# Fitting a minibinder to a MarR family regulator

How does a small helical protein hold on to a surface that mixes grease with charge? Our target, a MarR family transcriptional regulator from Alphaproteobacteria, offered exposed hydrophobic side chains among acidic and basic ones, spread over helices and loops. All the structures and binding effects here were computed, and none was measured.

The target: MSSDRLKQIPGSEKAPYVGALLRLAHQVARSRLLQALAERGLADVTEAHLGLFQYPPADGMRPTDLAKRLGASKQAVNHLVGQLEKLGYLQRRREPGNGRATIHFTERGWLVLESNIATMRQLEADWQRQLGKRRFADLKAALQELTGFT

The starting binder, 81 residues long: SRLSQIALMLRILDPLVERFPGFREEFEEFLERYARLRRRDPDRPDDPDDPDGDRVRRALDRLERELAREIREIFERNFLN

The predicted pose of the binder on its target:
Amino acid sequence: MSSDRLKQIPGSEKAPYVGALLRLAHQVARSRLLQALAERGLADVTEAHLGLFQYPPADGMRPTDLAKRLGASKQAVNHLVGQLEKLGYLQRRREPGNGRATIHFTERGWLVLESNIATMRQLEADWQRQLGKRRFADLKAALQELTGFT
Amino acid sequence: SRLSQIALMLRILDPLVERFPGFREEFEEFLERYARLRRRDPDRPDDPDDPDGDRVRRALDRLERELAREIREIFERNFLN
Repeated sequence: MSSDRLKQIPGSEKAPYVGALLRLAHQVARSRLLQALAERGLADVTEAHLGLFQYPPADGMRPTDLAKRLGASKQAVNHLVGQLEKLGYLQRRREPGNGRATIHFTERGWLVLESNIATMRQLEADWQRQLGKRRFADLKAALQELTGFT
Repeated sequence: SRLSQIALMLRILDPLVERFPGFREEFEEFLERYARLRRRDPDRPDDPDDPDGDRVRRALDRLERELAREIREIFERNFLN
């Protein structure tokens, strides 16, 4: 009797916890990024590489500092950087005076970043159209508040 | 080419500056510098007797590095790490 009473309450279906919803929304964004890159002939950029083209981009960073930012081993970051260098997206250049190498995007590397920004702007435009201006603005404001971004 | 890469970097900055207008004055200065350099052809073979060629190349190098710094700074200041 008591469990059947819950089925009688309209709207008692449970939504996933917010963590699952955030993961699904993130997957939509990543899929759009990879699809847009493929359409531009940049399909050799994989999901593992996307971290080098996001916040902030790896241009100007030393590989050791990039490893700290990504929470990855130096060996894993050197592997990703080496792959992207072989594919022509970046170069390692030694800085004058200190001998430390830094990552520099090539024109092709900057094109990935441009594609990613354009894709996110289109995703936001699509979601604003789907939800309406007020609901989309409320969504962004809530996420900014919850993440400490103001 | 270096000039085409700089044009691409300016295209990256344009929507970022629109969203984060505190960088607009710097962006306008970059556009003016790009316009002045665009009148040259930096991809022509170097003429060792043309001192303007070296000056343009160094100016393009400086502009590219400053643009890269600005793009990074906008991300660092306006996106969570």

The binder laid its first and third helices against the target's Trp110, Leu113 and Ile117, with the third also reaching the loop around Pro56. Each mutant was built on the best design so far, which we'll call the reference.

## 1. Leu8Val/Phe75Met

The binder's Leu8, in helix 1, touched the target's Glu107, Trp110, Leu111 and Glu114. Phe75, in helix 3, lay against Tyr55, Pro56, Pro57 and Ile117. Versus the starting design, this mutant was probably the stronger binder, and it became the reference.

The pose shifted. Val8 kept Trp110 and Leu111, Met75 met Gln54, Pro56, Leu113 and Ile117, and the binder's Arg11 gained a salt bridge to Glu114, although some helix 3 contacts went. Smaller or more flexible side chains may have let the helices settle, but neither substitution can be credited alone.

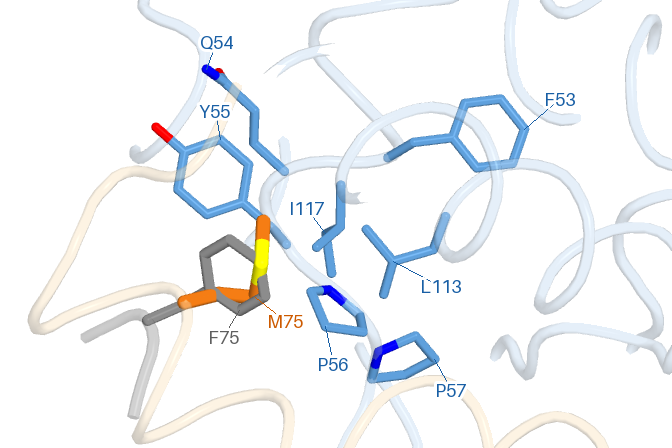
Phe75Met near Gln54, Pro56, Leu113 and Ile117, with the old side chain gray, the new one orange and target residues blue. Only one of the repeated predictions is pictured each time, with dashes for its possible hydrogen bonds; some don't hold up in repeat predictions, and the text doesn't count them.

## 2. Ser4Ile/Arg72Glu

Ser4, in helix 1, hydrogen-bonded to the target's Glu107, while Arg72, in helix 3, rested on Ala58. Given these substitutions, the mutant was expected to fall far short of the reference. No reliable pose emerged. Isoleucine cannot make that hydrogen bond, and glutamate brought negative charge toward the target's Asp59 loop; either might have hurt.

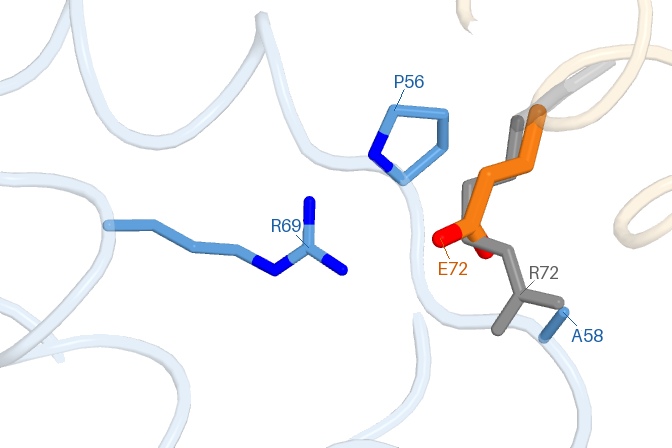
Arg72Glu beside the target's Pro56, Ala58 and Arg69.

## 3. Arg72Trp

Here the binder's Arg72, with its Ala58 contact, was replaced alone. The computed verdict was a badly impaired binder. Trp72 found no stable partner, the pose moved, and the binder's Arg69 lost Ala58 and Asp59. Perhaps the indole was too large to lie along this loop.

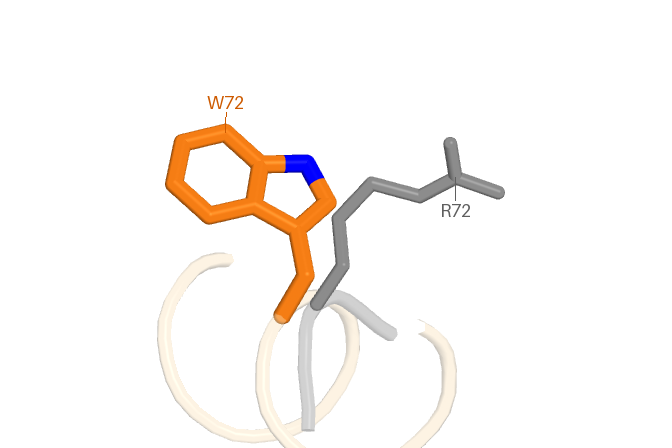
Arg72Trp, with no target residue close enough to draw.

## 4. Met75Ile

Met75 reached from helix 3 to the target's Gln54, Pro56, Leu113 and Ile117. Introducing isoleucine sharply lowered the predicted affinity. The binder shifted, and Ile75 made no lasting contact. Hydrophobicity was evidently insufficient: a short side chain, branched next to the backbone, probably could not span loop and helix.

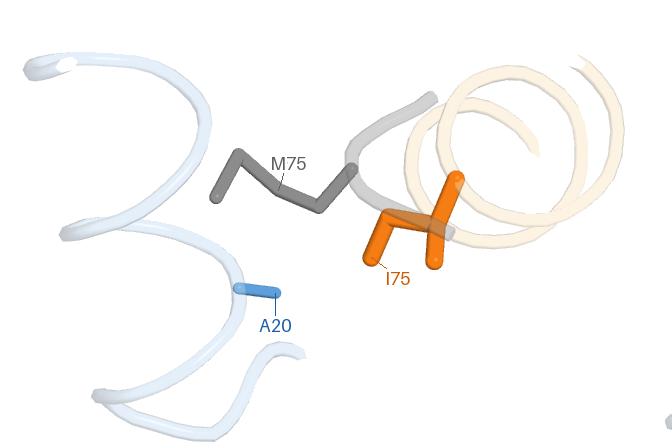
Met75Ile and the target's Ala20.

## 5. Arg11His/Arg69Asn

The binder's Arg11, in helix 1, paired with the target's Glu114, and its Arg69, in helix 3, paired with Asp59 and touched Ala58. Versus the reference, the mutant was probably a far weaker binder, and it could not be placed with confidence. Shorter, largely neutral residues presumably broke both salt bridges, though we cannot divide the blame.

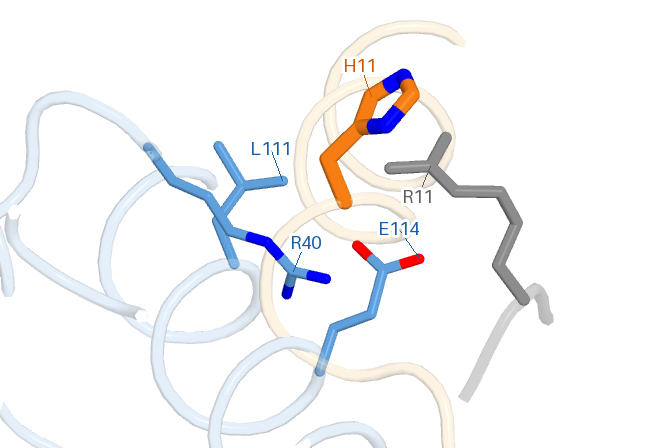
Arg11His with the target's Arg40, Leu111 and Glu114.

## 6. Gln5Arg/Glu76Leu

Gln5, in helix 1, leaned on the target's Glu107 and Trp110; Glu76, in helix 3, formed a salt bridge with the target's Arg69. This mutant was expected to equal the reference, which stayed. Arg5 added Thr106 but approached the positive Arg93, and Leu76 traded the bridge for packing on Tyr55. Gains and losses may have cancelled.

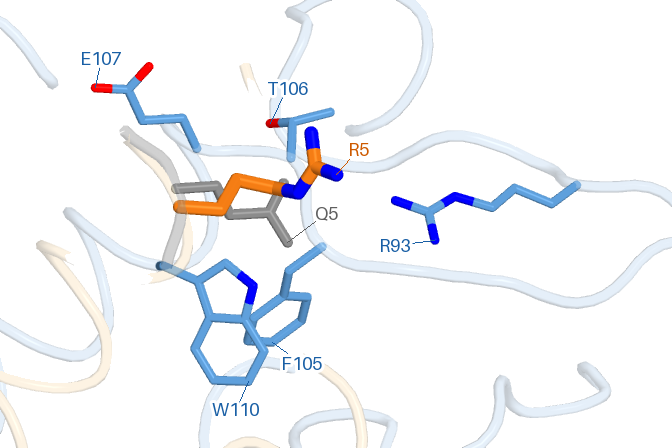
Gln5Arg among the target's Arg93, Thr106, Glu107 and Trp110.

## 7. Arg65Tyr/Met75Tyr

In helix 3, Arg65 only grazed the target's Asp59, while Met75 spanned Pro56 and Ile117. The prediction was an equivalent binder, and the reference stood. Tyr65 lay on Ala58 and Asp59, and Tyr75 preserved methionine's partners, suggesting that reach mattered there. The binder's Phe79 gained packing, but its Arg69 lost the Asp59 bridge.

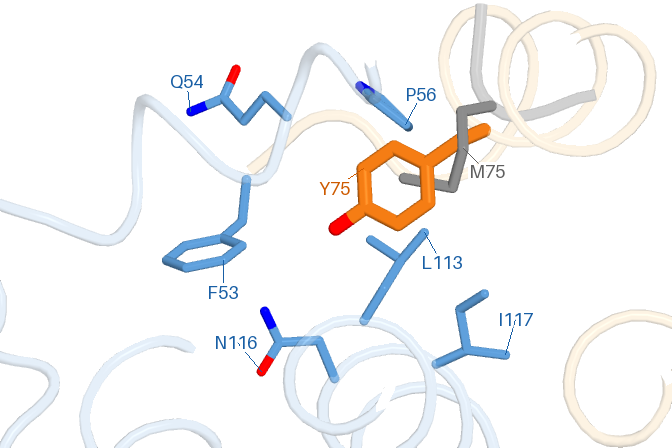
Met75Tyr near the target's Gln54, Pro56, Leu113 and Ile117.

## 8. Leu16Lys/Arg65Met

Leu16, in helix 1, brushed the target's Ile117, as Arg65 brushed Asp59. Introducing lysine and methionine lowered the modelled affinity. Met65 remained marginal, Lys16 held no contact, and the binder's Ile12 lost Trp110. A charge beside the hydrophobic patch seemed the likelier cause, although it was never tested alone.

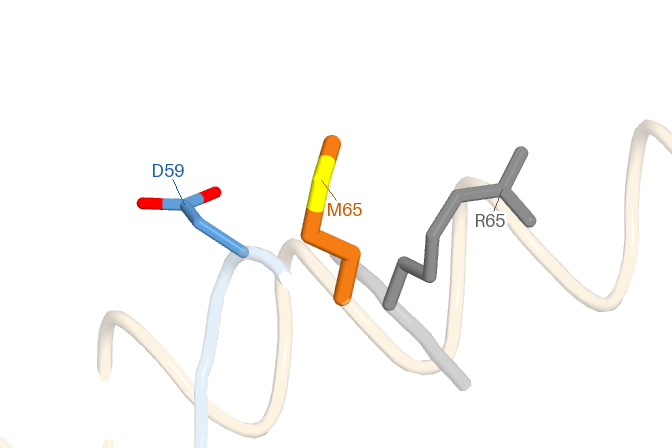
Arg65Met and the target's Asp59.

## 9. Pro15Met

Pro15, within helix 1, touched only the target's Arg121. Versus the reference, the methionine mutant was probably the stronger binder, and it took over as the reference.

Met15 covered Glu114, Ile117, Ala118 and Arg121, and the binder's Arg19 gained a salt bridge to Glu124. The longer side chain plausibly filled a shallow surface that proline could not reach. Restoring a backbone NH may also have steadied the helix.

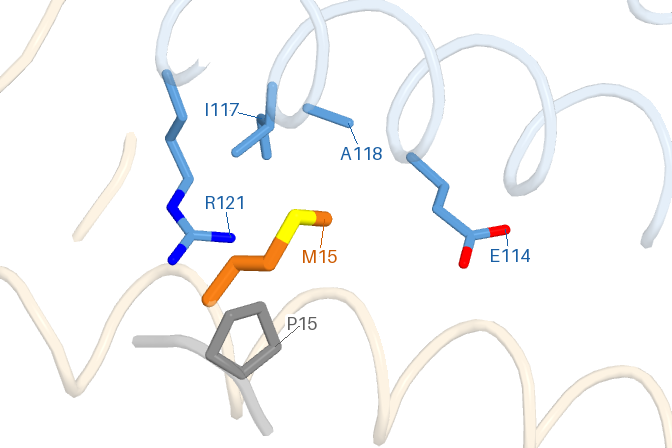
Pro15Met against the target's Glu114, Ile117, Ala118 and Arg121.

## 10. Val8Asn/Ile71Val

Val8, in helix 1, and Ile71, in helix 3, both met the target's Trp110, with Val8 also touching Leu111 and Glu114. The mutant was expected to bind much more weakly than the reference. Asn8 hydrogen-bonded to Glu107 but left Leu111, Val71 moved to Pro56, and the binder's Ala68 lost Trp110. New hydrogen bonds apparently did not repay the lost nonpolar packing.

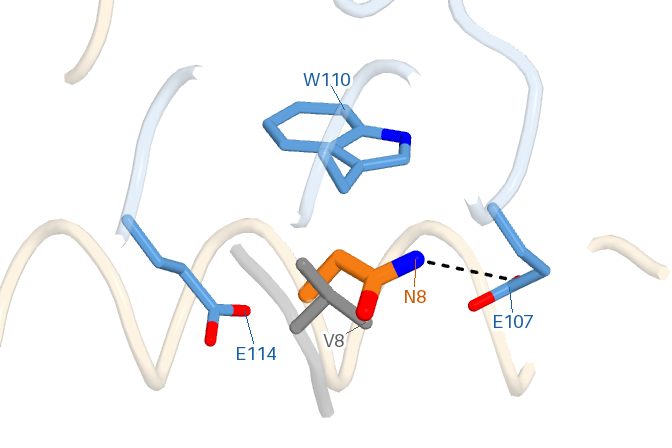
Val8Asn with the target's Glu107, Trp110 and Glu114.

## 11. Ser4Arg

Ser4 offered its hydroxyl to the target's Glu107. With arginine, the computed verdict was an equivalent binder, so serine stayed. Arg4 formed a salt bridge to the same glutamate. Near the helix end, competition from water may have left the two interactions worth about the same.

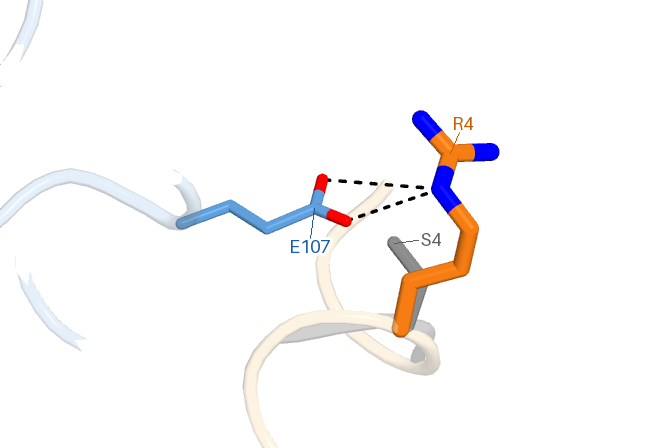
Ser4Arg and the target's Glu107.

## 12. Gln5Ala/Arg19Glu

In helix 1, Gln5 touched the target's Glu107 and Trp110, and Arg19 paired with Glu124 while lying near the positive Lys140. Introducing both substitutions left the predicted affinity about level and the reference unchanged. Ala5 kept only Glu107, and Glu19 faced Glu124's like charge. Both positions seemed peripheral, though a new backbone hydrogen bond from Met15 to Arg121 may have compensated.

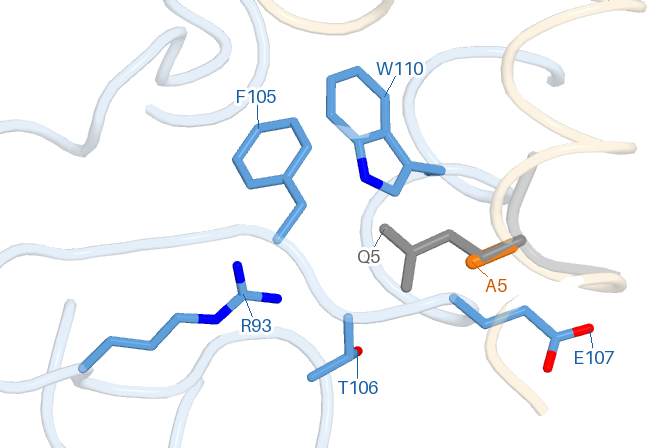
Gln5Ala near the target's Thr106, Glu107 and Trp110.

## 13. Ile12Phe/Arg72Glu

Ile12 sat in helix 1 against the target's Trp110, Leu113 and Glu114, and Arg72 touched Ala58. Versus the reference, this mutant was probably much the weaker binder, with no dependable pose. Phenylalanine may have crowded the interface, but Glu72 also appeared in mutant 2 and could explain both results.

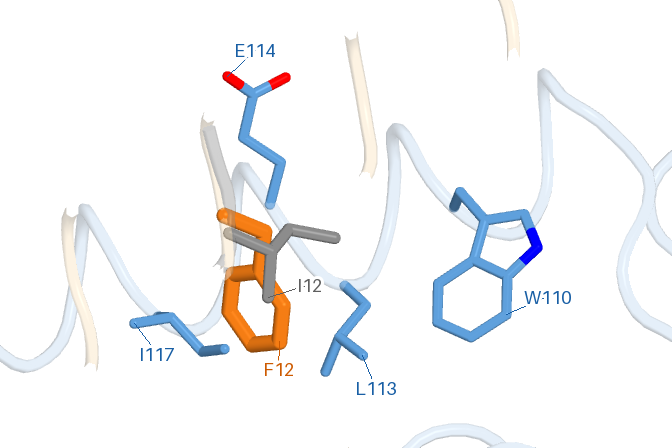
Ile12Phe with the target's Trp110, Leu113, Glu114 and Ile117.

## 14. Ile12Val/Arg19Glu

This mutant shortened Ile12, beside the target's Trp110, and reversed the charge of Arg19, Glu124's partner. It was expected to match the reference and did not replace it. Val12 lost Trp110 but kept Leu113 and Glu114, while Glu19 had no consistent contact. A slightly smaller aliphatic residue apparently sufficed.

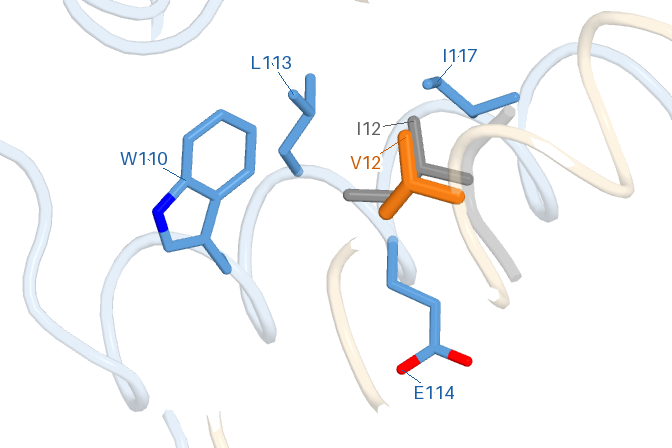
Ile12Val beside the target's Trp110, Leu113, Glu114 and Ile117.

## 15. Ile12His/Arg65Lys

Ile12's packing on the target's Trp110 and Leu113 was altered again, along with Arg65's glancing contact with Asp59. The prediction was a severely impaired binder, lacking a trustworthy pose. Since lysine conserved a marginal charge, suspicion fell on placing a polar ring against hydrophobic residues.

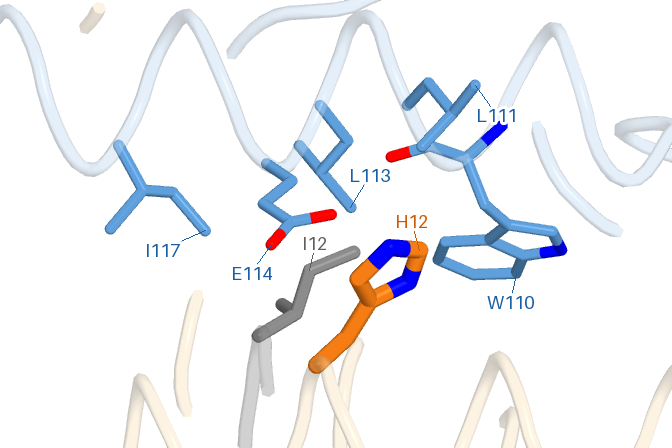
Ile12His among the target's Trp110, Leu111, Leu113 and Glu114.

## 16. Gln5Lys/Val8Trp

Gln5 and Val8, a helical turn apart, both touched the target's Trp110. Introducing lysine and tryptophan greatly reduced the computed affinity. Lys5 behaved like the tolerated Arg5, nearing Arg93, whereas Trp8 kept Leu111 and Glu114 but lost Trp110. Excess bulk at position 8 was the more plausible explanation.

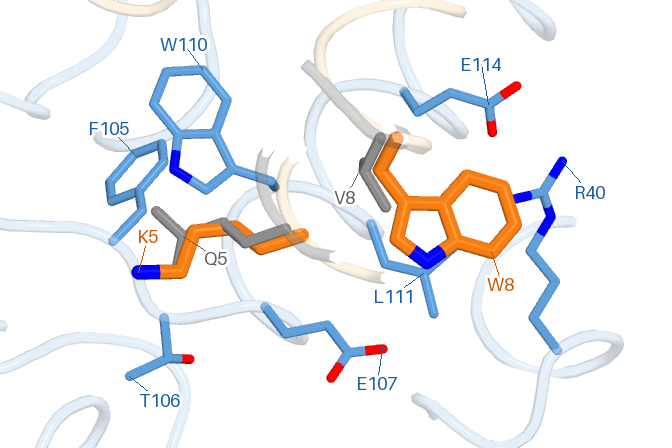
Gln5Lys/Val8Trp near the target's Glu107, Trp110, Leu111 and Glu114.

## 17. Ile12Val/Arg72Phe

Ile12 lay against the target's Trp110, Leu113 and Glu114, and Arg72 against Ala58. Versus the reference, this mutant was probably an equally good binder, and it was not carried forward. Val12 retained only Glu114, while Phe72 spread over Tyr55, Pro56 and Ala58. So position 72 could do without its charge here, accepting a ring smaller than tryptophan's.

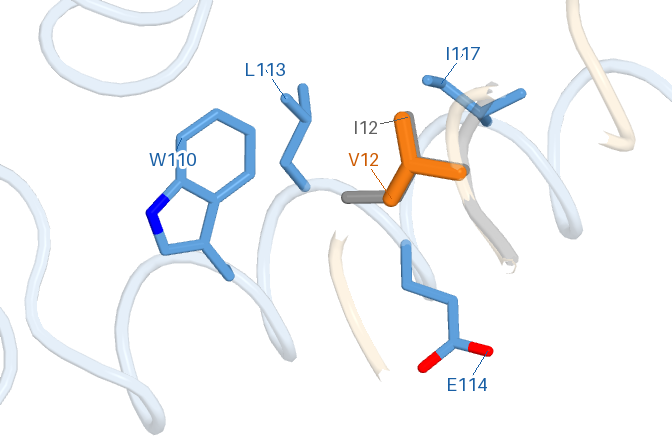
Ile12Val with the target's Trp110, Leu113, Glu114 and Ile117.

## 18. Leu80Val

Leu80, in the binder's terminal loop, just skimmed the target's Gln54. Given valine, the mutant was expected to equal the reference, which remained. Val80 lost the contact and neighbouring Asn81 picked it up, suggesting an adaptable tail.

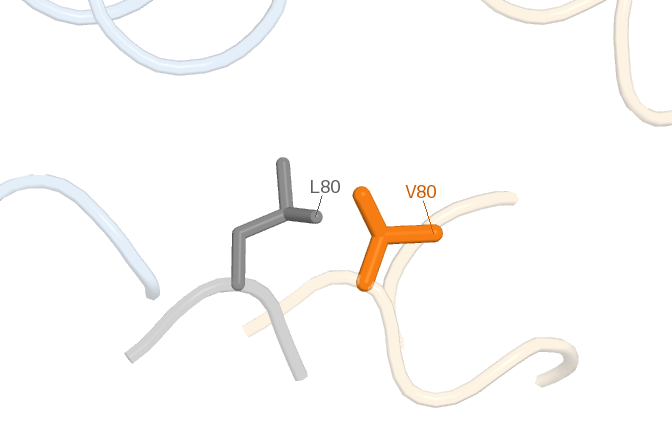
Leu80Val, with no target residue near enough to show.

## What this target wants

The best design was mutant 9, carrying Leu8Val/Pro15Met/Phe75Met. It had a confidently modelled interface and was predicted to bind better than the start.

Its sequence: SRLSQIAVMLRILDMLVERFPGFREEFEEFLERYARLRRRDPDRPDDPDDPDGDRVRRALDRLERELAREIREIMERNFLN

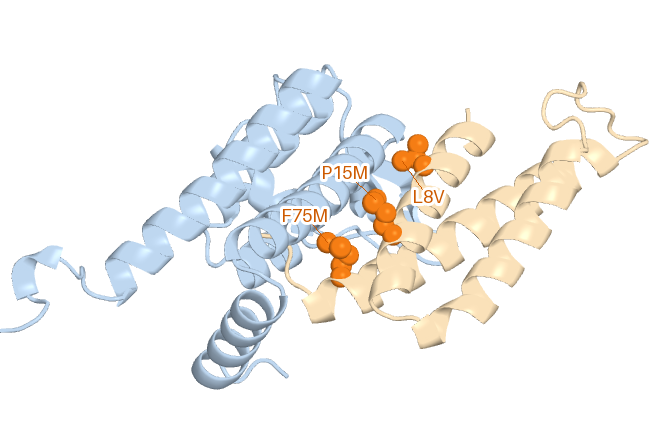
The final complex, with the target pale blue, the binder pale orange and side chains that differ from the start as orange spheres.

The predictions favored a closely fitted hydrophobic face over the target's Trp110, Leu113 and Ile117. On the binder, that meant valine at 8, isoleucine or valine at 12, methionine at 15, and a side chain with reach at 75, such as methionine or tyrosine. Leu16 and Ile71 appeared worth keeping, as did the binder's Arg11 and Arg69, which paired with the target's Glu114 and Asp59. Positions 4, 5, 19, 65, 76 and 80 each tolerated at least one substitution.

The predictions most clearly disfavored isoleucine at 75 and tryptophan at 72. From paired substitutions, and so less certainly, they argued against large rings or polar residues at 8 and 12, lysine at 16, and glutamate at 72.